Scientist: I have a nanobody and its target, a uracil-DNA glycosylase-like domain-containing protein.

The target sequence is: MQVFERFVFHNGNLYPGAIKPDSIDLKNKKMLLHERDGFNMNRIRKIAKLHPNSIWDPENADYGSLVDSVMLGFTHVTIDGWIELSKLKIAHALCKNAITKFSLNKSIESIIKRLELLKNEIQRPVLIIGFNPGDIQKFFDKIDLKLGKKYDWYIAPSVSNEKLSHNNINILGWCKSQQESLER

The starting nanobody is: EVQLLESGGGEVQPGGSLRLSCAASGFTFSNAIMSWYRQAPGKQREWVSTIDDEGEAIYAESVKGRFTISRDNAKNTLYLQMSSLRAEDTAVYYCAKYVFEDDGDNQRLRVYWGQGTLVTVKP

Structure prediction before any mutation:
Amino acid sequence: MQVFERFVFHNGNLYPGAIKPDSIDLKNKKMLLHERDGFNMNRIRKIAKLHPNSIWDPENADYGSLVDSVMLGFTHVTIDGWIELSKLKIAHALCKNAITKFSLNKSIESIIKRLELLKNEIQRPVLIIGFNPGDIQKFFDKIDLKLGKKYDWYIAPSVSNEKLSHNNINILGWCKSQQESLER
Amino acid sequence: EVQLLESGGGEVQPGGSLRLSCAASGFTFSNAIMSWYRQAPGKQREWVSTIDDEGEAIYAESVKGRFTISRDNAKNTLYLQMSSLRAEDTAVYYCAKYVFEDDGDNQRLRVYWGQGTLVTVKP
Repeated sequence: MQVFERFVFHNGNLYPGAIKPDSIDLKNKKMLLHERDGFNMNRIRKIAKLHPNSIWDPENADYGSLVDSVMLGFTHVTIDGWIELSKLKIAHALCKNAITKFSLNKSIESIIKRLELLKNEIQRPVLIIGFNPGDIQKFFDKIDLKLGKKYDWYIAPSVSNEKLSHNNINILGWCKSQQESLER
Repeated sequence: EVQLLESGGGEVQPGGSLRLSCAASGFTFSNAIMSWYRQAPGKQREWVSTIDDEGEAIYAESVKGRFTISRDNAKNTLYLQMSSLRAEDTAVYYCAKYVFEDDGDNQRLRVYWGQGTLVTVKP
């Protein structure tokens, strides 16, 4: 299981901390980057050159944003798990490293039903973003083990001290909370 | 060499129709995933529609129900049938072919573009 730093990309900088993308402190870091910058292609091209293997999460994670982000240099880009099935199929046929994203601001049961529908239609990586503390644990307590084993998981908890008690699933990455000053 | 030549643009009144064509050469057209993009004055390029090698089509929400992408593999030609045109559809329309370049550690998406064809919808 790899640990990812997690930032919001806004106005050309990374938050928390207003860190410049070319900062030496980011060198060789694994990152999940949430794009909240108005999808400025010039700035995206620049950060993709610096961090091409970061997970890139566009604000509007639709087909067009995924393809444009890969064109601009990112290898791993999210796509919203709720978009039209035909868009998901073509996106995953075109972009082998596409990561299907769900946020737990939607009901856990609806996401599980959607994952059942998608299990033979998308690539294995899925990003689950926590909304309230404990949502990640609730999600993995509810998902059927057979279904949970059909995917490989990136997990982005809502708070820095959240933990997951589950050993029966493949976790590719733990994406730390966006909160500043977590190193205590 | 990949070549993409768009045609069929012009001026049209709101509510009108146009059919764009893209003549393709230099690759196996029947195996390609093909797209239309557009760029309005002063704006970034935006995706319009994509059709895969099996003929399955997807659309941007702004054009869904009004535009139809299609292909004729015998003629190596991509089409965009546009109907119910609006002023916001005014743009240069580009045919695009995607190519994945995998160099072992990274995938890169290269896009071959045509020169574009202008569509003007009068206000």

How does it sit on the target?

Colleague: None of these binders has been made or tested, so structures and outcomes alike are computed. The nanobody lies against two helical stretches. Its W47, T50 and I58 gather around target Y63, while I33, Y98 and F100 meet target L94. Binder L109 rests on target V70, and V111 and W113 on target M71. Framework residues E61 and K64 form salt bridges with target K87 and E84. This is our first template, the best design so far, against which a substitution is judged.

Scientist: What happens to affinity when L109S is introduced into the binder?

Colleague: Predicted affinity falls sharply. The CDR3 leucine lies against target V70, whereas the serine design has no reliable placement on the target. A small polar side chain probably cannot cover that hydrophobic spot.

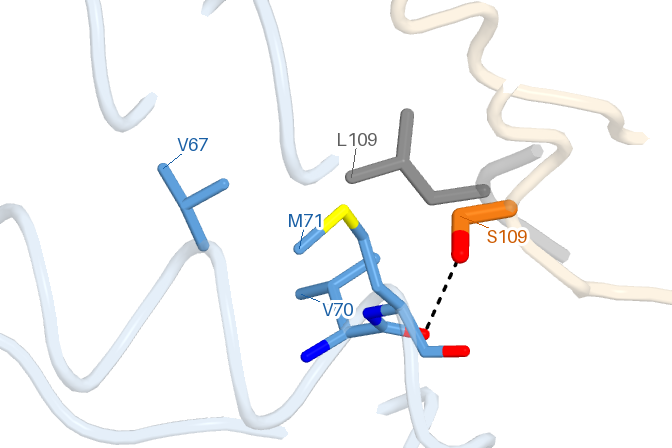
L109S near target V67, V70 and M71, with the old side chain gray, the new one orange and target residues blue. These views use one predicted model apiece and draw its polar contacts as dashes; a bond that most other predictions lack is treated as absent in the text.

Scientist: Briefly, what is the expected effect of T50V?

Colleague: It is expected to diminish binding greatly. In CDR2, T50 both touches target Y63 and hydrogen bonds to it. Valine has a similar shape without the hydroxyl, and the pose becomes uncertain, which suggests that the hydrogen bond matters.

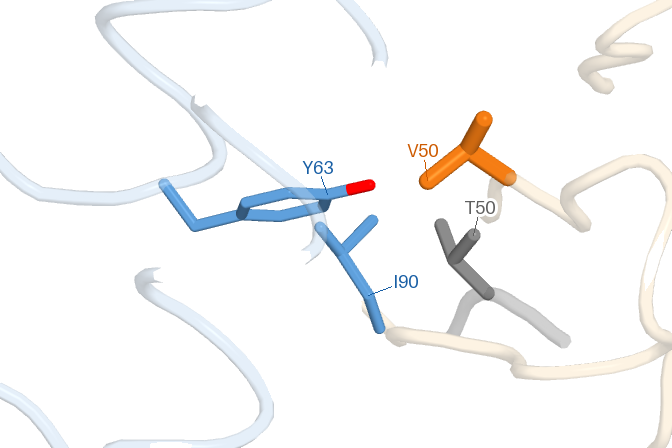
T50V beside target Y63 and I90.

Scientist: Is binding impaired by E56L?

Colleague: Not at all; it is predicted to be greatly enhanced. The CDR2 glutamate hydrogen bonds to target S86, while leucine nestles against both S86 and I90. Nonpolar contact with this helix seems worth more than the polar bond. Binder E61 also ends up near the like-charged target E84, but the design still becomes the template.

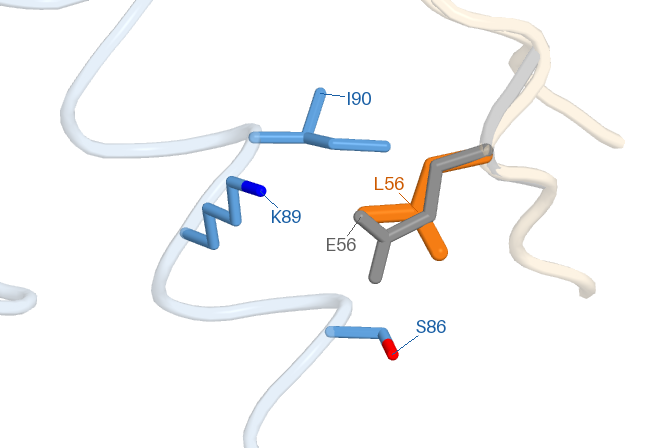
E56L beside target S86, K89 and I90.

Scientist: Would S35M make the binder better?

Colleague: Probably not; it looks worse in the prediction. Serine and methionine at this CDR1 position both just graze target Y63. Elsewhere, binder Y37 gains a hydrogen bond to target D68, W113 gains contact with target M71, and E61 is no longer close to target E84. Those changes sound helpful, so the contacts don't explain the decline.

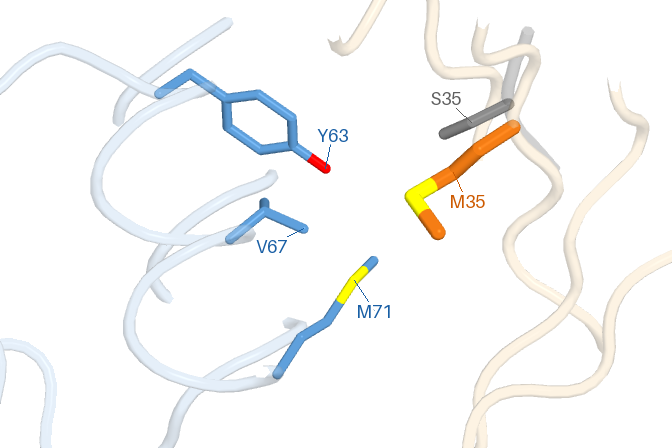
S35M with target Y63, V67 and M71.

Scientist: How's binding affected by T50M?

Colleague: Very negatively, as modelled. Methionine is longer than threonine and lacks the hydroxyl for bonding to target Y63. Either difference could be responsible, and no dependable pose emerges to tell them apart.

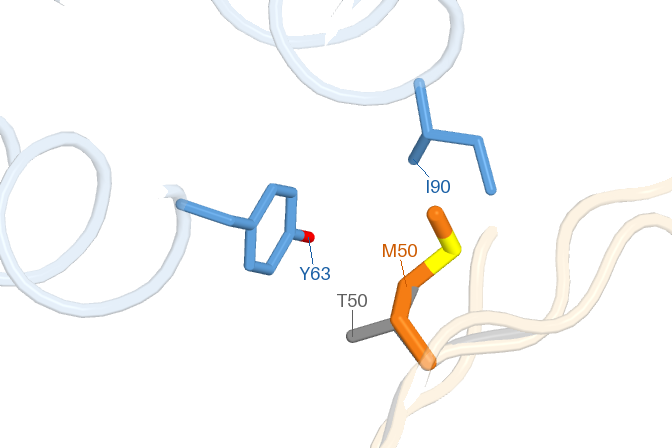
T50M laid onto the template's pose, near target Y63 and I90.

Scientist: What happens to affinity with I33M?

Colleague: Computed affinity drops steeply. In CDR1, isoleucine leans on target L94. Methionine meets target I90 instead, and binder D52 loses its own contact with I90. The longer side chain may be giving up a useful contact while disturbing a neighbor.

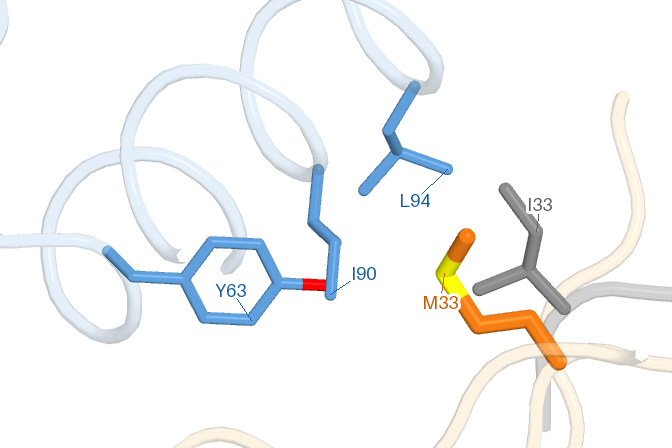
I33M among target Y63, I90 and L94.

Scientist: What effect should I expect from L109V?

Colleague: It is expected to diminish binding. Valine still reaches target V70 and M71, as leucine does in this template, and binder E61 is no longer near target E84. Neither accounts for the loss, though the shorter side chain may cover the same patch less fully.

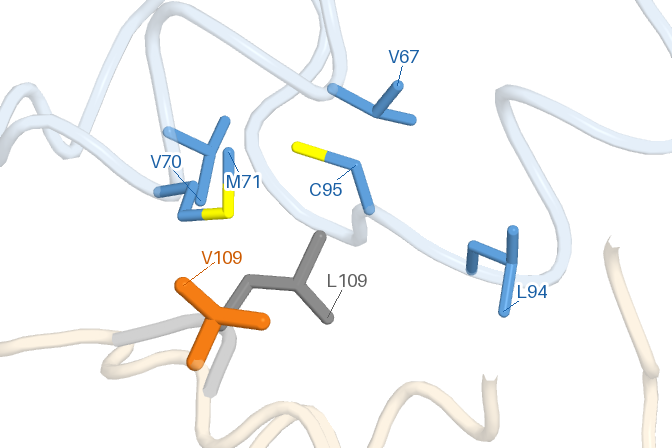
L109V with target V67, V70, M71, L94 and C95.

Scientist: Does I58L impair binding?

Colleague: Yes, the predicted impairment is severe. I58 in CDR2 fits among target Y63, S86, K87 and I90, and with leucine the binder's position is in doubt. The two are alike in size and greasiness, so this site probably depends on where the side chain branches.

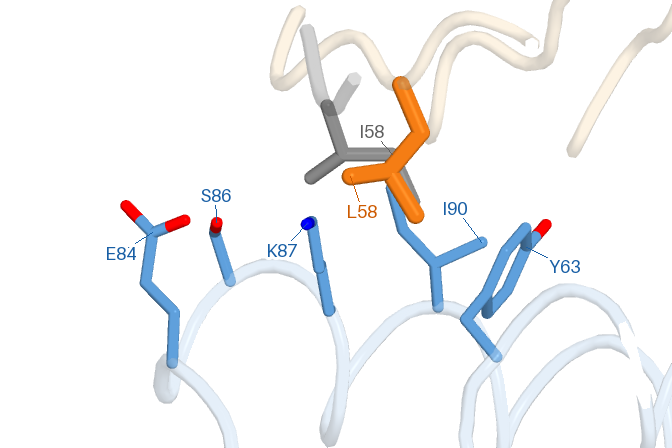
I58L among target Y63, E84, S86, K87 and I90.

Scientist: Would L56Y improve the binder?

Colleague: Probably not; modelled binding looks far worse. Leucine sits against target S86 and I90, but the tyrosine design settles into no convincing arrangement. Its rigid ring may be too bulky there.

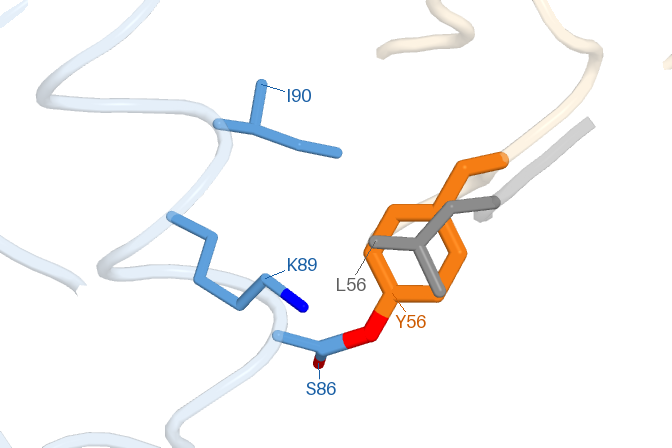
L56Y near target S86, K89 and I90.

Scientist: How does T50I affect binding?

Colleague: Negatively, by a wide predicted margin. Isoleucine keeps threonine's branching but cannot hydrogen bond to target Y63, and again the pose is unreliable. Extra hydrophobic bulk apparently doesn't replace the hydroxyl.

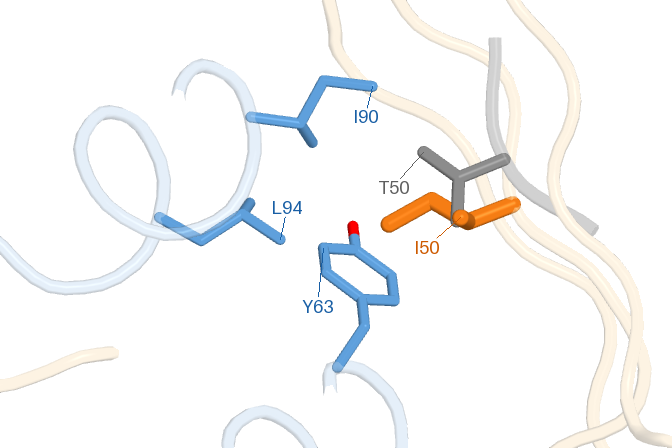
T50I with target Y63, I90 and L94.

Scientist: What happens to affinity when D105E is introduced?

Colleague: Predicted affinity holds about steady. The CDR3 aspartate has no lasting contact with the target, and glutamate only brushes target T75. Keeping the charge and adding one carbon seems to matter little at this edge, so the template keeps D105.

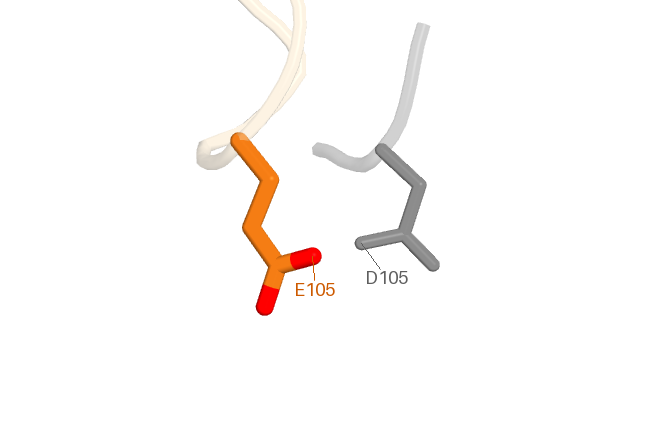
D105E with the old binder laid onto the new pose and no target residue close enough to draw.

Scientist: In short, what is the expected effect of L56D?

Colleague: It is expected to weaken binding greatly. Leucine's packing against target S86 and I90 gives way to glancing contact with K89 and I90. Aspartate forms no salt bridge with that lysine, and is probably too short and polar for the patch.

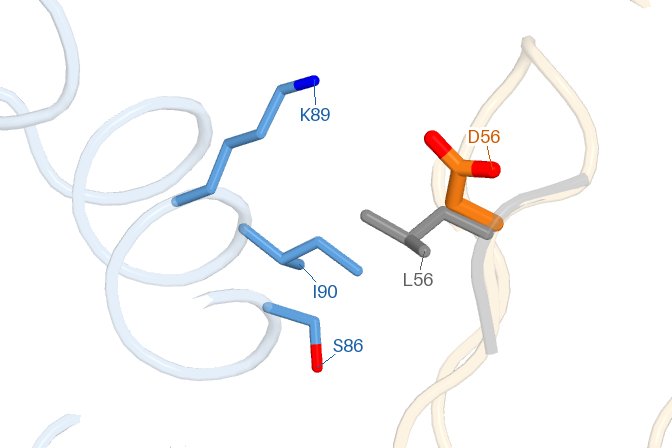
L56D beside target S86, K89 and I90.

Scientist: Is binding impaired by V99E?

Colleague: No, it is predicted to be enhanced. Neither side chain at this CDR3 position keeps in contact with the target. Binder E61 is no longer close to target E84, but that also happens with S35M and L109V, so the contacts leave the gain unexplained. The template is now E56L+V99E.

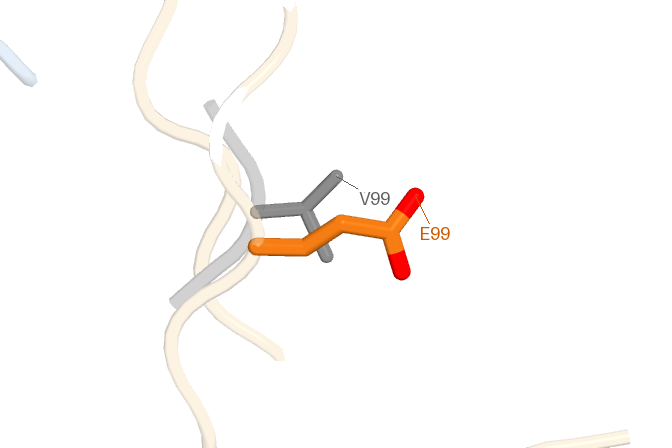
V99E, with no target residue near enough to draw.

Scientist: Would L109T make the binder better?

Colleague: Probably not; it looks far worse as computed. In this template, leucine contacts target M71. Threonine instead touches target V70 and hydrogen bonds to the backbone of target L94, while binder W113 picks up M71. These gains apparently cannot make up for a larger nonpolar side chain.

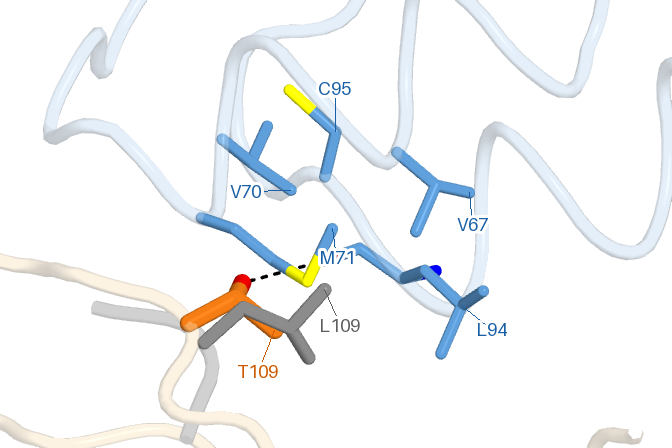
L109T with target V67, V70, M71, L94 and C95.

Scientist: How's binding affected by T50A?

Colleague: Predicted binding suffers badly. Alanine loses both the hydrogen bond and the snug contact with target Y63, and merely skims Y63 and I90. Smaller, similar and larger replacements all fare poorly, which points to the hydroxyl they all lack.

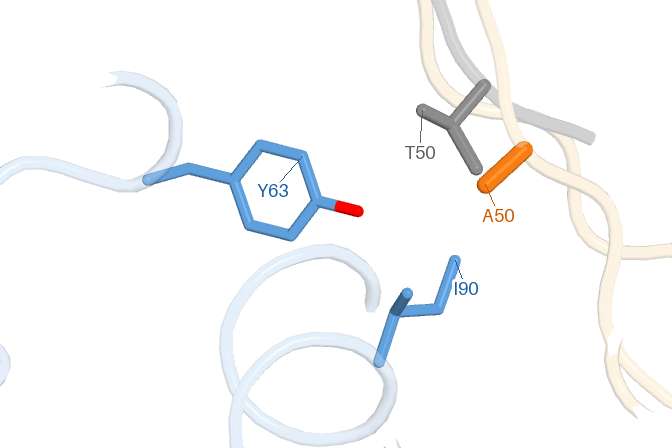
T50A near target Y63 and I90.

Scientist: What does Q107L do to affinity?

Colleague: Modelled affinity falls a long way. In the template, this CDR3 glutamine hydrogen bonds to the target backbone at L94 and N97 and lies against target C95 and K96. Leucine retains only the K96 contact. The backbone where this helix turns into a loop seems to want a polar partner.

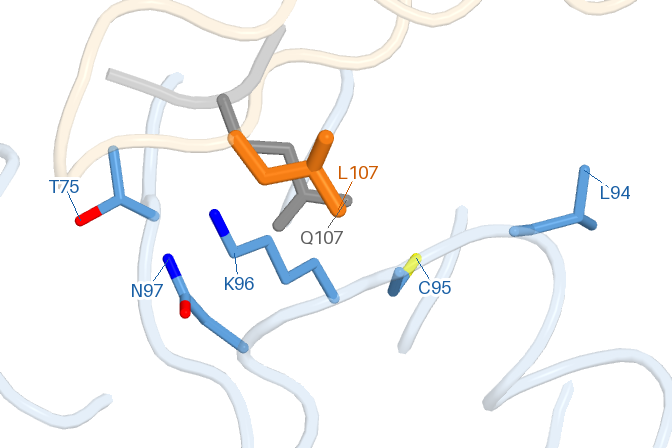
Q107L among target T75, L94, C95, K96 and N97.

Scientist: What is the expected effect of F100K?

Colleague: It is expected to enhance binding. The template's phenylalanine rests on target K96. Lysine instead lies along target L94 and hydrogen bonds to the backbone of target A93, plausibly because a long carbon stem and positive tip suit the end of a helix. Elsewhere in CDR3, D102 gains a salt bridge to target K96, and the backbones of G104 and D105 hydrogen bond to target K96 and N97, respectively. These contacts may share in the gain, and F100K joins the template.

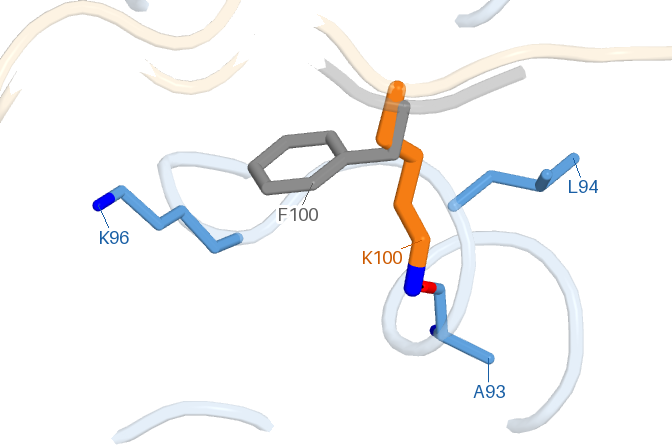
F100K beside target A93, L94 and K96.

Scientist: Does N106T impair binding?

Colleague: No, predicted binding is essentially preserved. Both side chains at this CDR3 position lie against target T75, which may be why the exchange is tolerated. Binder Q107 gains a hydrogen bond to the backbone of target L94 without a clear benefit, so the template keeps N106.

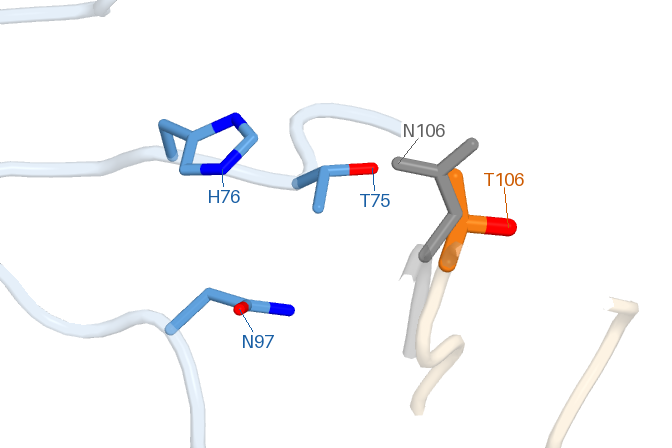
N106T with target T75, H76 and N97.

Scientist: Which design is best overall?

Colleague: E56L+V99E+F100K, which has a confidently modelled interface and is predicted to bind far better than the start.

Its sequence is: EVQLLESGGGEVQPGGSLRLSCAASGFTFSNAIMSWYRQAPGKQREWVSTIDDEGLAIYAESVKGRFTISRDNAKNTLYLQMSSLRAEDTAVYYCAKYEKEDDGDNQRLRVYWGQGTLVTVKP

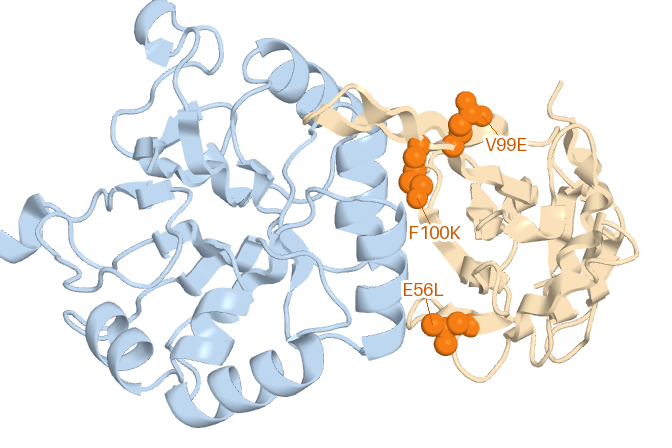
The final complex, with the target pale blue, the binder pale orange and the side chains of E56L+V99E+F100K as orange spheres.

Scientist: So what does this target want from a binder?

Colleague: The predictions favor closely fitted aliphatic side chains on its helices: binder I33 on target L94, L56 on target S86 and I90, I58 between target Y63 and I90, and L109 by target V70 and M71. They also favor well-placed polar groups, with binder T50 bonding to target Y63, and K100 and Q107 reaching the target backbone between A93 and N97. Glutamate is preferred to valine at binder position 99, for unclear reasons. Binder Q44, W47, E61, K64 and Y98 also contact the target, though no design varies them.

Binder positions 105 and 106 tolerate the modest changes seen here. The predictions argue against removing the hydroxyl at 50, shrinking 109, or placing an acid or tyrosine at 56, methionine at 33 or 35, or leucine at 58 or 107. Hydrophobicity alone does not seem enough for this target, because length and branching have to fit too.